Interviewer: The target is the dinitrogenase iron-molybdenum cofactor protein.

Target sequence: MKVAIATEGEWVSAHFGHCPEYTLYEIEGNKVVGKTVITNPGHEPGFLPPYLARFGVACIIAGGMGYRAQQLFREMGIEPLLGVEGHVDAVIEAYVDGCLATGESFCSHGEDHECEGHAGGAS

Starting minibinder: GFSVEEAERGVNYFLMYLDEEDEEFVDRTLERLRRGEISPEEAFEAIRRRFRRILRELRRKGRISREKERRHMEIFEEKLREYIEALVEEIAAQ

Co-folded model of the target and the binder:
């Protein structure tokens, strides 16, 4: 299976669709066996879920993603994992170890202005 | 015409650029339209303005060209108008 991380530089992007790149990790038996960086195709964002599904992506990791985007990804069989920060290589290792802290989108509700901190996962 | 679901899908392809806060604004604006609190034109302009703000930010960050900004706005306005028209027809049919 593959996991996509919305990538800006070498870091998880704050929004799934505003990033310049996606880092695709190939996962076999809970191990990272491949890494490929692809350019965001630059089309309207509704293009992305079926596009990433064609790569065999089963999960997308990002800092934030709105409700409409989450629904479209799930319709394509891609599960969003949100509220994630960090270097993409460290994030994917935490993911395969079952230790990745996730949370609400970083673009979260403006009325409270507070985002819950990421819960520390067991290491 | 388009069904509300078909028209909504066309708009949602572009609204995926919005963060959750902007999506809430769009949902509230559409709800006010459904309640008759604002006109279709007012709903159109409010949503169009919010989306244009996002595209300008992406252009400033170099994520999209000025040409893509113009093209995306043009297509989005067409899809948004179709969606609002479909919503108005649905409301009138009740």
């Amino acid at each position: 299976m593959k996991v996509a991380i919305a990538t800006e530089g070498e870091w998880v992007s704050a929004h799934f669709g505003h990033c310049p790149e996606y880092t695709l990790y190939e996962i076999e038996g809970n191990k990272v066996v491949g890494k490929t960086v692809i350019t965001n195709p630059g089309h309207e964002p509704g293009f992305l879920p079926p596009y990433l599904a064609r790569f065999g992506v089963a999960c997308i990791i990002a800092g934030g993603m709105g409700y409409r985007a989450q629904q479209l990804f799930r319709e394509m069989g891609i599960e969003p994992l949100l509220g994630v920060e960090g270097h993409v290589d460290a994030v994917i290792e935490a993911y395969v170890d079952g230790c990745l802290a996730t949370g609400e989108s970083f673009c979260s509700h403006g009325e409270d202005h507070e985002c819950e901190g990421h819960a520390g996962g067991a290491s | 015409g388009f069904s509300v679901e078909e028209a909504e899908r066309g708009v949602n392809y572009f609204l995926m650029y919005l963060d959750e806060e902007d999506e809430e604004f769009v949902d509230r604006t559409l709800e006010r339209l459904r309640r008759g609190e604002i006109s279709p034109e007012e709903a159109f302009e409010a949503i169009r303005r919010r989306f244009r703000r996002i595209l300008r930010e992406l252009r400033r960050k170099g994520r999209i060209s000025r040409e893509k900004e113009r093209r995306h706005m043009e297509i989005f306005e067409e899809k948004l108008r179709e969606y609002i028209e479909a919503l108005v027809e649905e409301i009138a049919a009740q």

All the complexes here are models, so every binding outcome is predicted rather than measured.

How would binding shift if the binder took on Y13M, D19E, I75M and E77R? Y13 touches target G46 and L72, D19 touches target C107, and the other two make no steady contact.

Designer: It is predicted to strengthen greatly, making this the running best. M13 keeps a backbone hydrogen bond to target G46 and packs against P45, while E19 reaches target H15 and H18. A flexible methionine and a longer acid may fit these loops better, though no substitution can be credited alone.

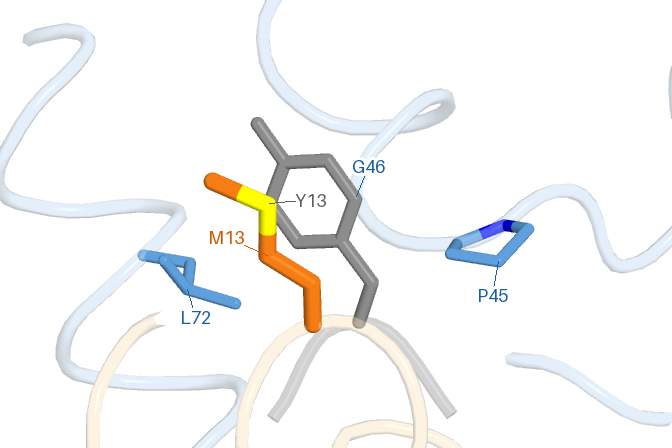
Y13M beside target P45, G46 and L72, with the old side chain gray, the new one orange and target residues blue. Here and below, any dashes link polar atoms that lie close in one sampled model; the text counts only contacts that most of the models share.

Interviewer: What's the verdict on N12Y, Y17L and R71Q? N12 hydrogen-bonds to target R68, Y17 lies against target F16, H43 and E44, and R71 pairs with that E44.

Designer: Unfavourable, with much weaker predicted binding. Y12 still bonds to target R68, but L17 packs only against target H43, and Q71 loses the salt bridge. Leucine probably cannot replace tyrosine's broad ring and hydroxyl.

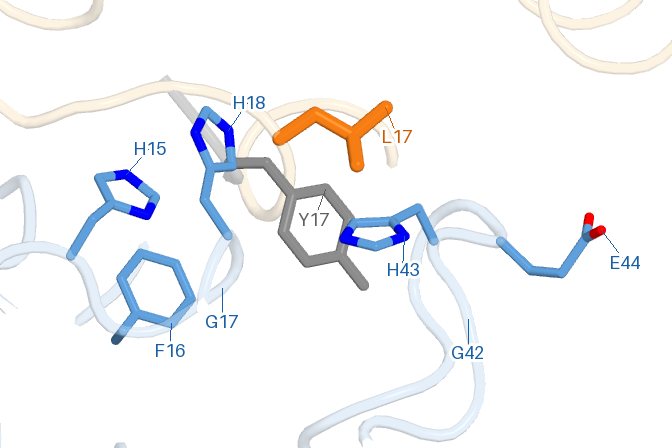
Y17L among target F16, H18, H43 and E44.

Interviewer: Suppose someone swaps in M13Y, F14L and E23G. M13 and F14 touch target P45, while E23 bonds to the backbone of target Y67 and R68 and pairs with R68's charge. Is that an upgrade?

Designer: No, a large predicted downgrade. The model cannot place this candidate reliably, so I can only infer that losing E23's carboxylate removes an anchor.

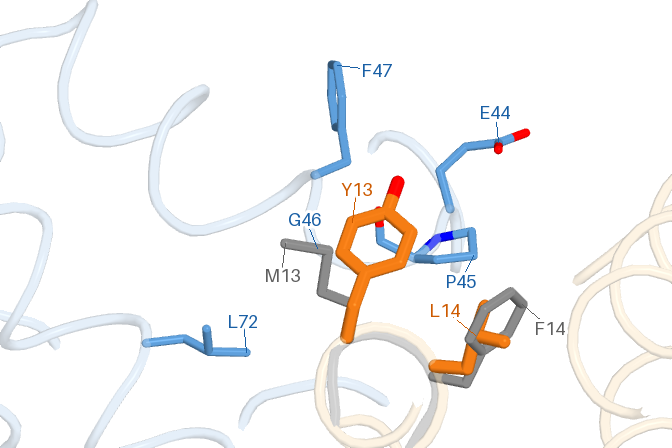
M13Y and F14L laid onto the earlier pose, near target P45, G46 and L72.

Interviewer: Would N12Q, M13Y, E23G and K79Y hurt the binder's grip? N12 and E23 hold target R68, M13 meets target P45 and G46, and K79 has no steady partner.

Designer: Yes, predicted binding weakens sharply, again without a dependable pose. The shared M13Y and E23G are suspects, but their effects cannot be separated.

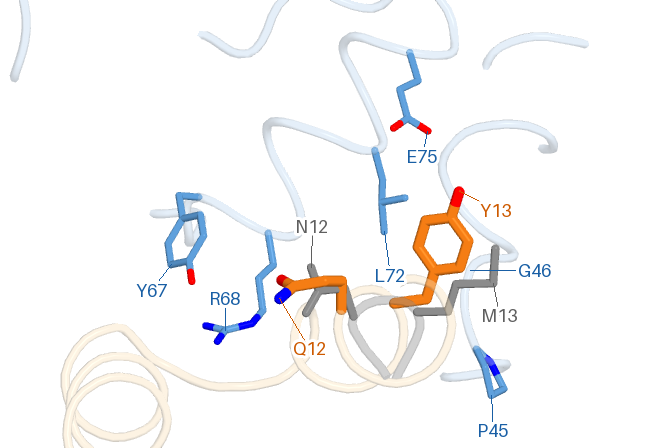
M13Y and N12Q laid onto the earlier pose, near target G46, R68 and L72.

Interviewer: How would binding shift with E19H, L30R and L58K? E19 touches target H15 and H18, L30 grazes target R68, and L58 rests on target H18 and H43.

Designer: It is expected to weaken greatly. H19 and K58 lose steady contact, and R30 puts a positive charge beside target R68. Lost packing and repulsion may both contribute.

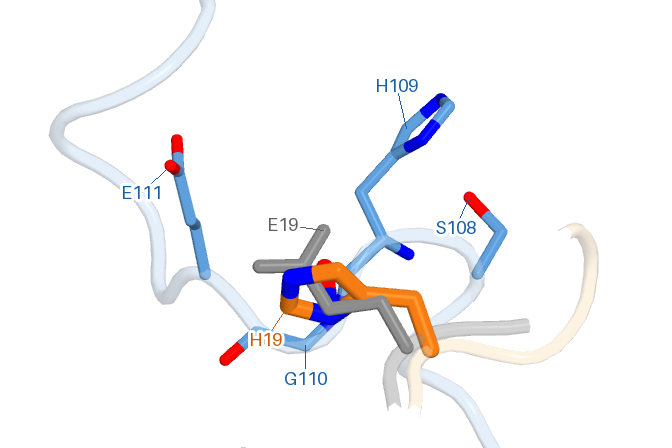
E19H near target S108, H109, G110 and E111, with the old binder laid onto the new pose.

Interviewer: What's the verdict on N12F, M13Y, E19D and F76M? N12 bonds to target R68, M13 to target G46, and E19 touches target H15 and H18. F76 has no steady contact.

Designer: Unfavourable, with far weaker modelled binding. F12 and Y13 still touch the target but lose their hydrogen bonds. D19 only brushes target H15, perhaps because aspartate is too short.

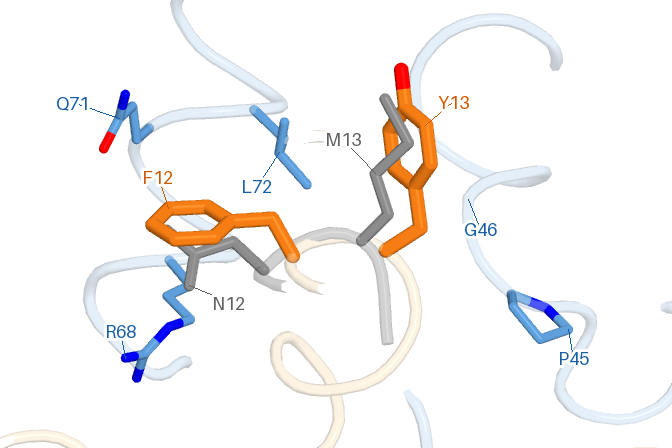
M13Y and N12F beside target G46, R68 and L72.

Interviewer: Would swapping in M16A and E23Q be an upgrade? M16, on the first helix, nestles among target F16, G46, P49, A69 and L72. E23 holds target Y67 and R68.

Designer: No, a steep predicted downgrade. A16 reaches only target R68 and A69, probably leaving a hydrophobic patch underfilled. Q23 hydrogen-bonds to target R68, but a neutral amide cannot make the salt bridge.

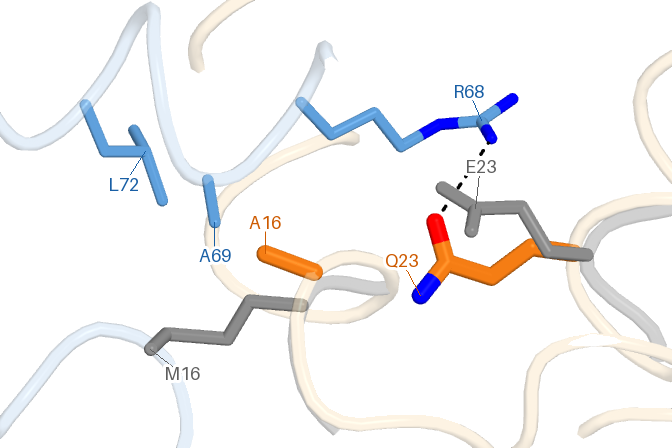
M16A and E23Q near target R68, A69 and L72, with the old binder laid onto the new pose.

Interviewer: Would the loop substitutions L18F, R63K and I64V hurt the grip? R63 bonds to the backbone of target H18, while L18 and I64 skim target H15 and H43, respectively.

Designer: Yes, computed binding is much weaker. F18's backbone bonds to target H15, K63 pairs with target E8 instead of H18, and V64 loses contact. The pose also shifts, making the cause hard to locate.

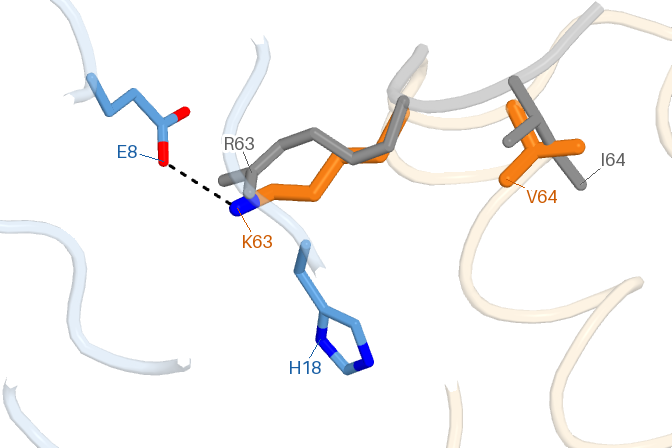
R63K and I64V near target E8 and H18, with the old binder laid onto the new pose.

Interviewer: How would binding shift with N12H, E23D and R71S? N12 and E23 both engage target R68, and R71 pairs with target E44.

Designer: It is predicted to fall sharply. H12 bonds to target R68 and Q71, and D23 keeps the salt bridge, but it loses glutamate's packing along target G66 to R68. S71 has no steady partner. Reach may matter as well as charge at binder position 23.

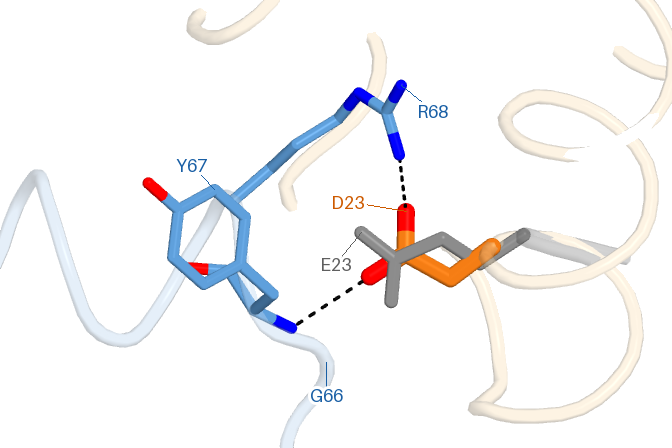
E23D beside target G66, Y67 and R68.

Interviewer: What's the verdict on M13E, L18F, L58F and K68F? M13 meets target P45 and G46, L18 grazes target H15, L58 touches target H18 and H43, and K68 pairs with target E44.

Designer: Neutral. Predicted binding is about the same, so the running best stays. E13 retains the backbone bond to target G46, F18 makes one to target H15, F58 covers the same histidines, and F68 lies against target H43 and E44. These positions may be tolerant, or gains and losses may cancel.

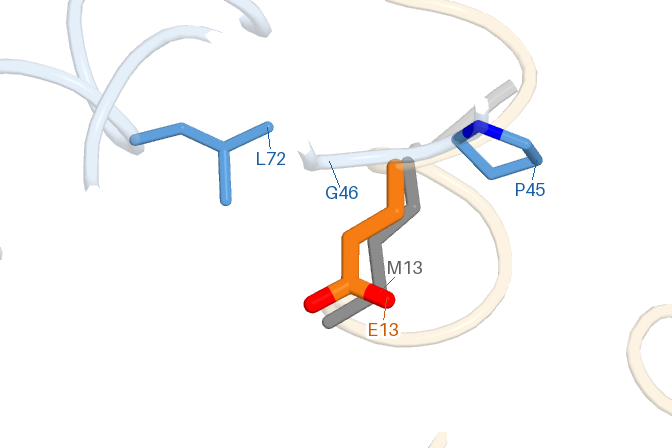
M13E beside target P45, G46 and L72.

Interviewer: Suppose R9Y, M13I, F14Y and E23M go in. R9 pairs with target E75, M13 and F14 touch target P45, and E23 holds target R68. An upgrade?

Designer: No, a large predicted downgrade, with no trustworthy placement. Removing the charges behind both salt bridges is a plausible cause.

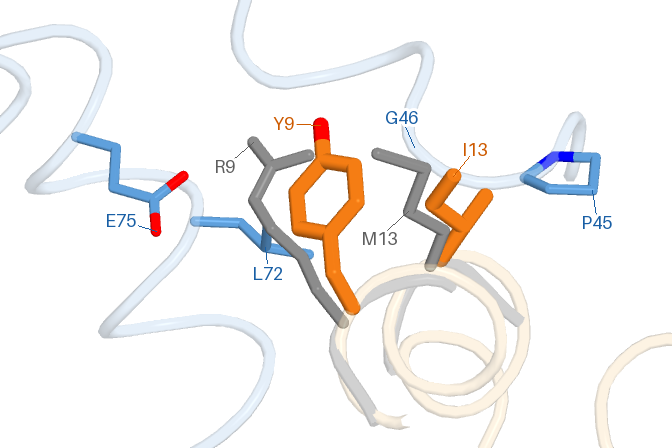
M13I and R9Y laid onto the earlier pose, near target P45, G46, L72 and E75.

Interviewer: Would F51Y and H72N hurt the grip? F51 has no steady target contact, while H72 bonds to target E44 and touches P45.

Designer: No, they are predicted to improve it, and both carry forward. N72 hydrogen-bonds to the backbone of target H43, although binder R71 loses its salt bridge. The small amide may suit this loop, but Y51, still without a target partner, could help indirectly.

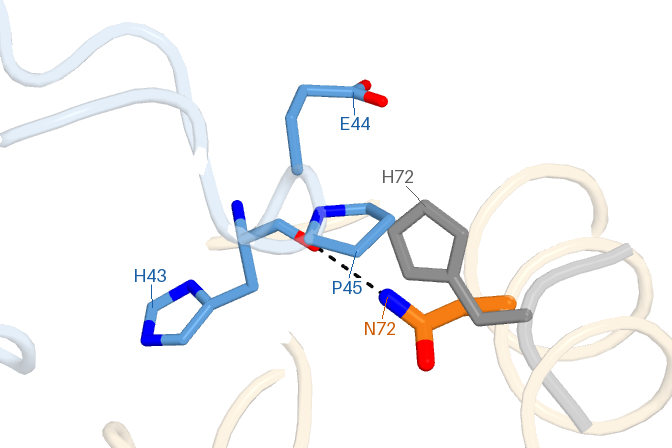
H72N beside target H43, E44 and P45.

Interviewer: How would binding shift with L15M, L18M and E20F? In the new running best, L15 touches target R68, L18's backbone bonds to target H15, and E20 rests against target M65.

Designer: It is expected to weaken greatly. No reliable pose emerges, so contacts cannot explain the loss.

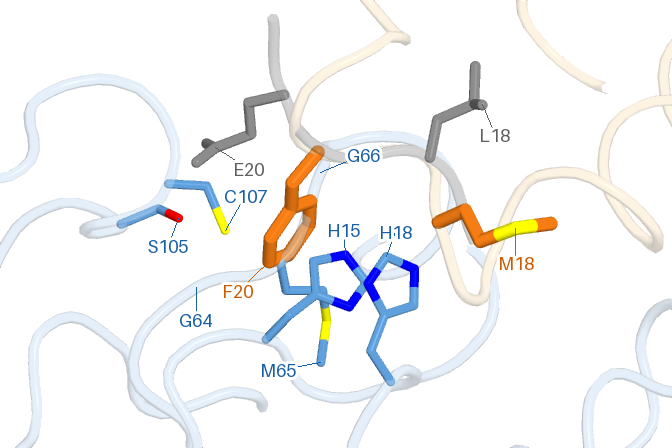
E20F and L18M laid onto the earlier pose, near target H15, H18 and M65.

Interviewer: What's the verdict on R9Q, L15R and I64K? R9 pairs with target E75, L15 lies against target R68, and I64 brushes target H43.

Designer: Unfavourable, with much weaker predicted binding and an uncertain pose. Q9 cannot form the salt bridge, and R15 might repel target R68.

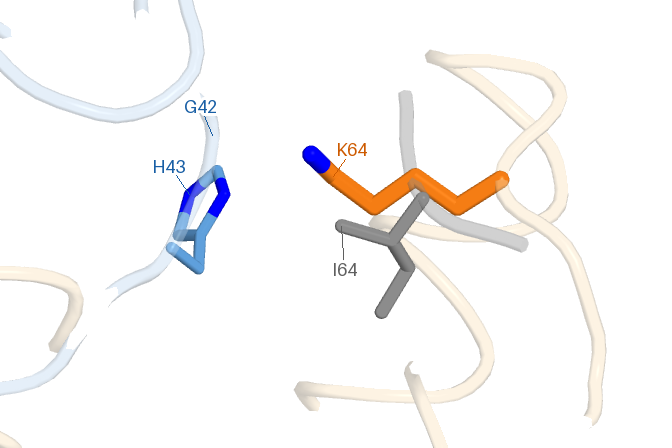
I64K laid onto the earlier pose, near target G42 and H43.

Interviewer: Would L15I, E20L and L58Q be an upgrade? L15 touches target R68, E20 target M65, and L58 target H18 and H43.

Designer: No, a major predicted downgrade. The binder shifts: I15 meets target P45, L20 skims target H18, and Q58 keeps only target H43. Binder N12 also loses its bond to target R68, suggesting that the first helix sits less well.

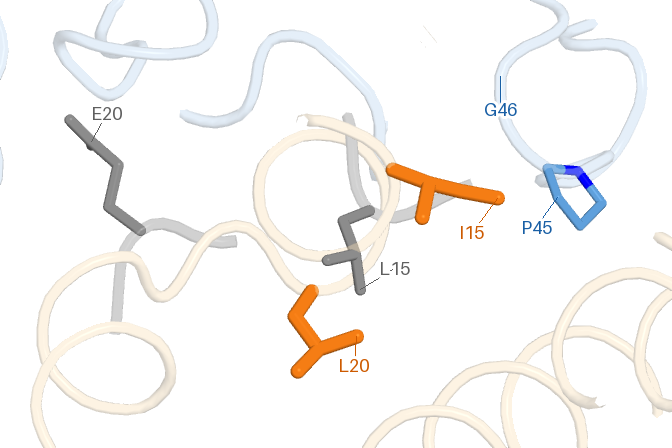
E20L and L15I near target P45 and G46, with the old binder laid onto the new pose.

Interviewer: Would I54V, R63Y and K79A hurt the grip? I54 grazes target H18, R63 engages target E8, H18 and P20, and K79 has no steady partner.

Designer: No, predicted binding improves, and this candidate becomes the running best. Y63 spreads across target H18, C19, P20 and H43, while V54 and A79 add no contacts. Ring packing plausibly outweighs arginine's lost polar bonds, though R63Y is not tried alone.

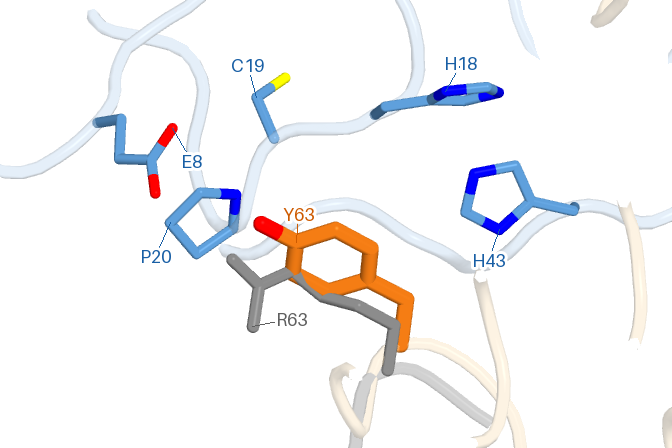
R63Y among target E8, H18, C19, P20 and H43.

Interviewer: How would binding shift with R9S, E19Q and E20F? R9 pairs with target E75, E19 touches target H15 and H18, and E20 now just brushes target M65 and G66.

Designer: It is predicted to weaken greatly, with no convincing pose. The lost salt bridge or the bulky F20 could contribute, but that is conjecture.

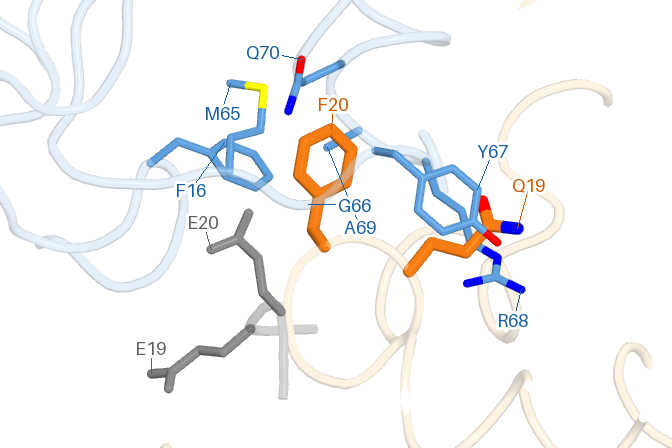
E20F and E19Q laid onto the earlier pose, near target F16, M65 and G66.

Interviewer: What's the verdict on E19D, E23L and M75Q? E19 meets target H15 and H18, E23 holds target Y67 and R68, and M75 now touches target P45.

Designer: Unfavourable, with far weaker computed binding. L23 touches target G66 and R68 without any of glutamate's polar bonds, while D19 and Q75 keep only glancing contacts. All three losses may add up.

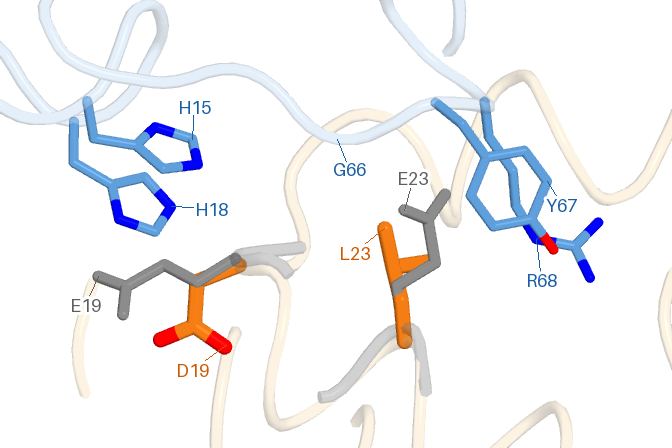
E23L and E19D beside target H15, H18, G66, Y67 and R68.

Interviewer: Which design is best overall?

Designer: The one carrying Y13M, D19E, F51Y, I54V, R63Y, H72N, I75M, E77R and K79A. It is predicted to bind far better than the start, with a confidently modelled interface.

Final sequence: GFSVEEAERGVNMFLMYLEEEDEEFVDRTLERLRRGEISPEEAFEAIRRRYRRVLRELRRKGYISREKERRNMEMFREALREYIEALVEEIAAQ

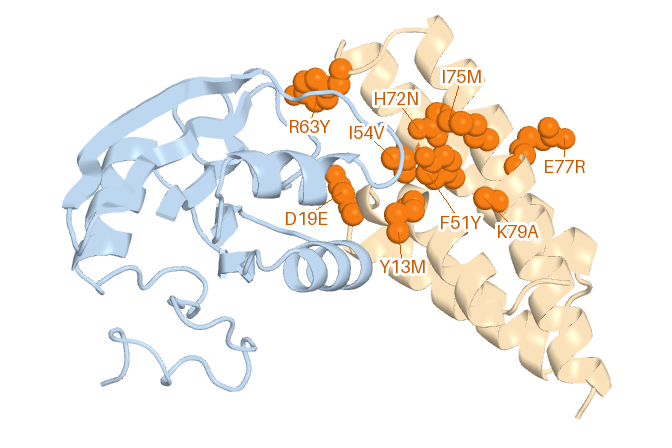
The final complex, with the target pale blue, the binder pale orange and side chains that differ from the start as orange spheres.

Interviewer: What does this target want from a binder?

Designer: Substitutions always come in groups here, so each preference is an inference. The predictions favor glutamate at binder position 23, with the charge and reach to engage target R68 and the nearby backbone. Binder N12, L15 and D27 surround that arginine, and R9 pairs with target E75.

They also favor a long hydrophobic side chain, M16, against target F16, P49, A69 and L72, and an aromatic Y17 against target F16, H43 and E44. At binder position 13, the backbone bond to target G46 survives with several side chains. Around target H15, H18 and H43, the preferred binder residues are a long acid at 19, a hydrophobic residue at 58, tyrosine at 63 and a small amide at 72.

The predictions argue against shortening or neutralizing the binder's E19 or E23, shrinking its M16 or Y17, putting hydrophobic bulk at 20 or a polar side chain at 58, and bringing positive charge near target R68.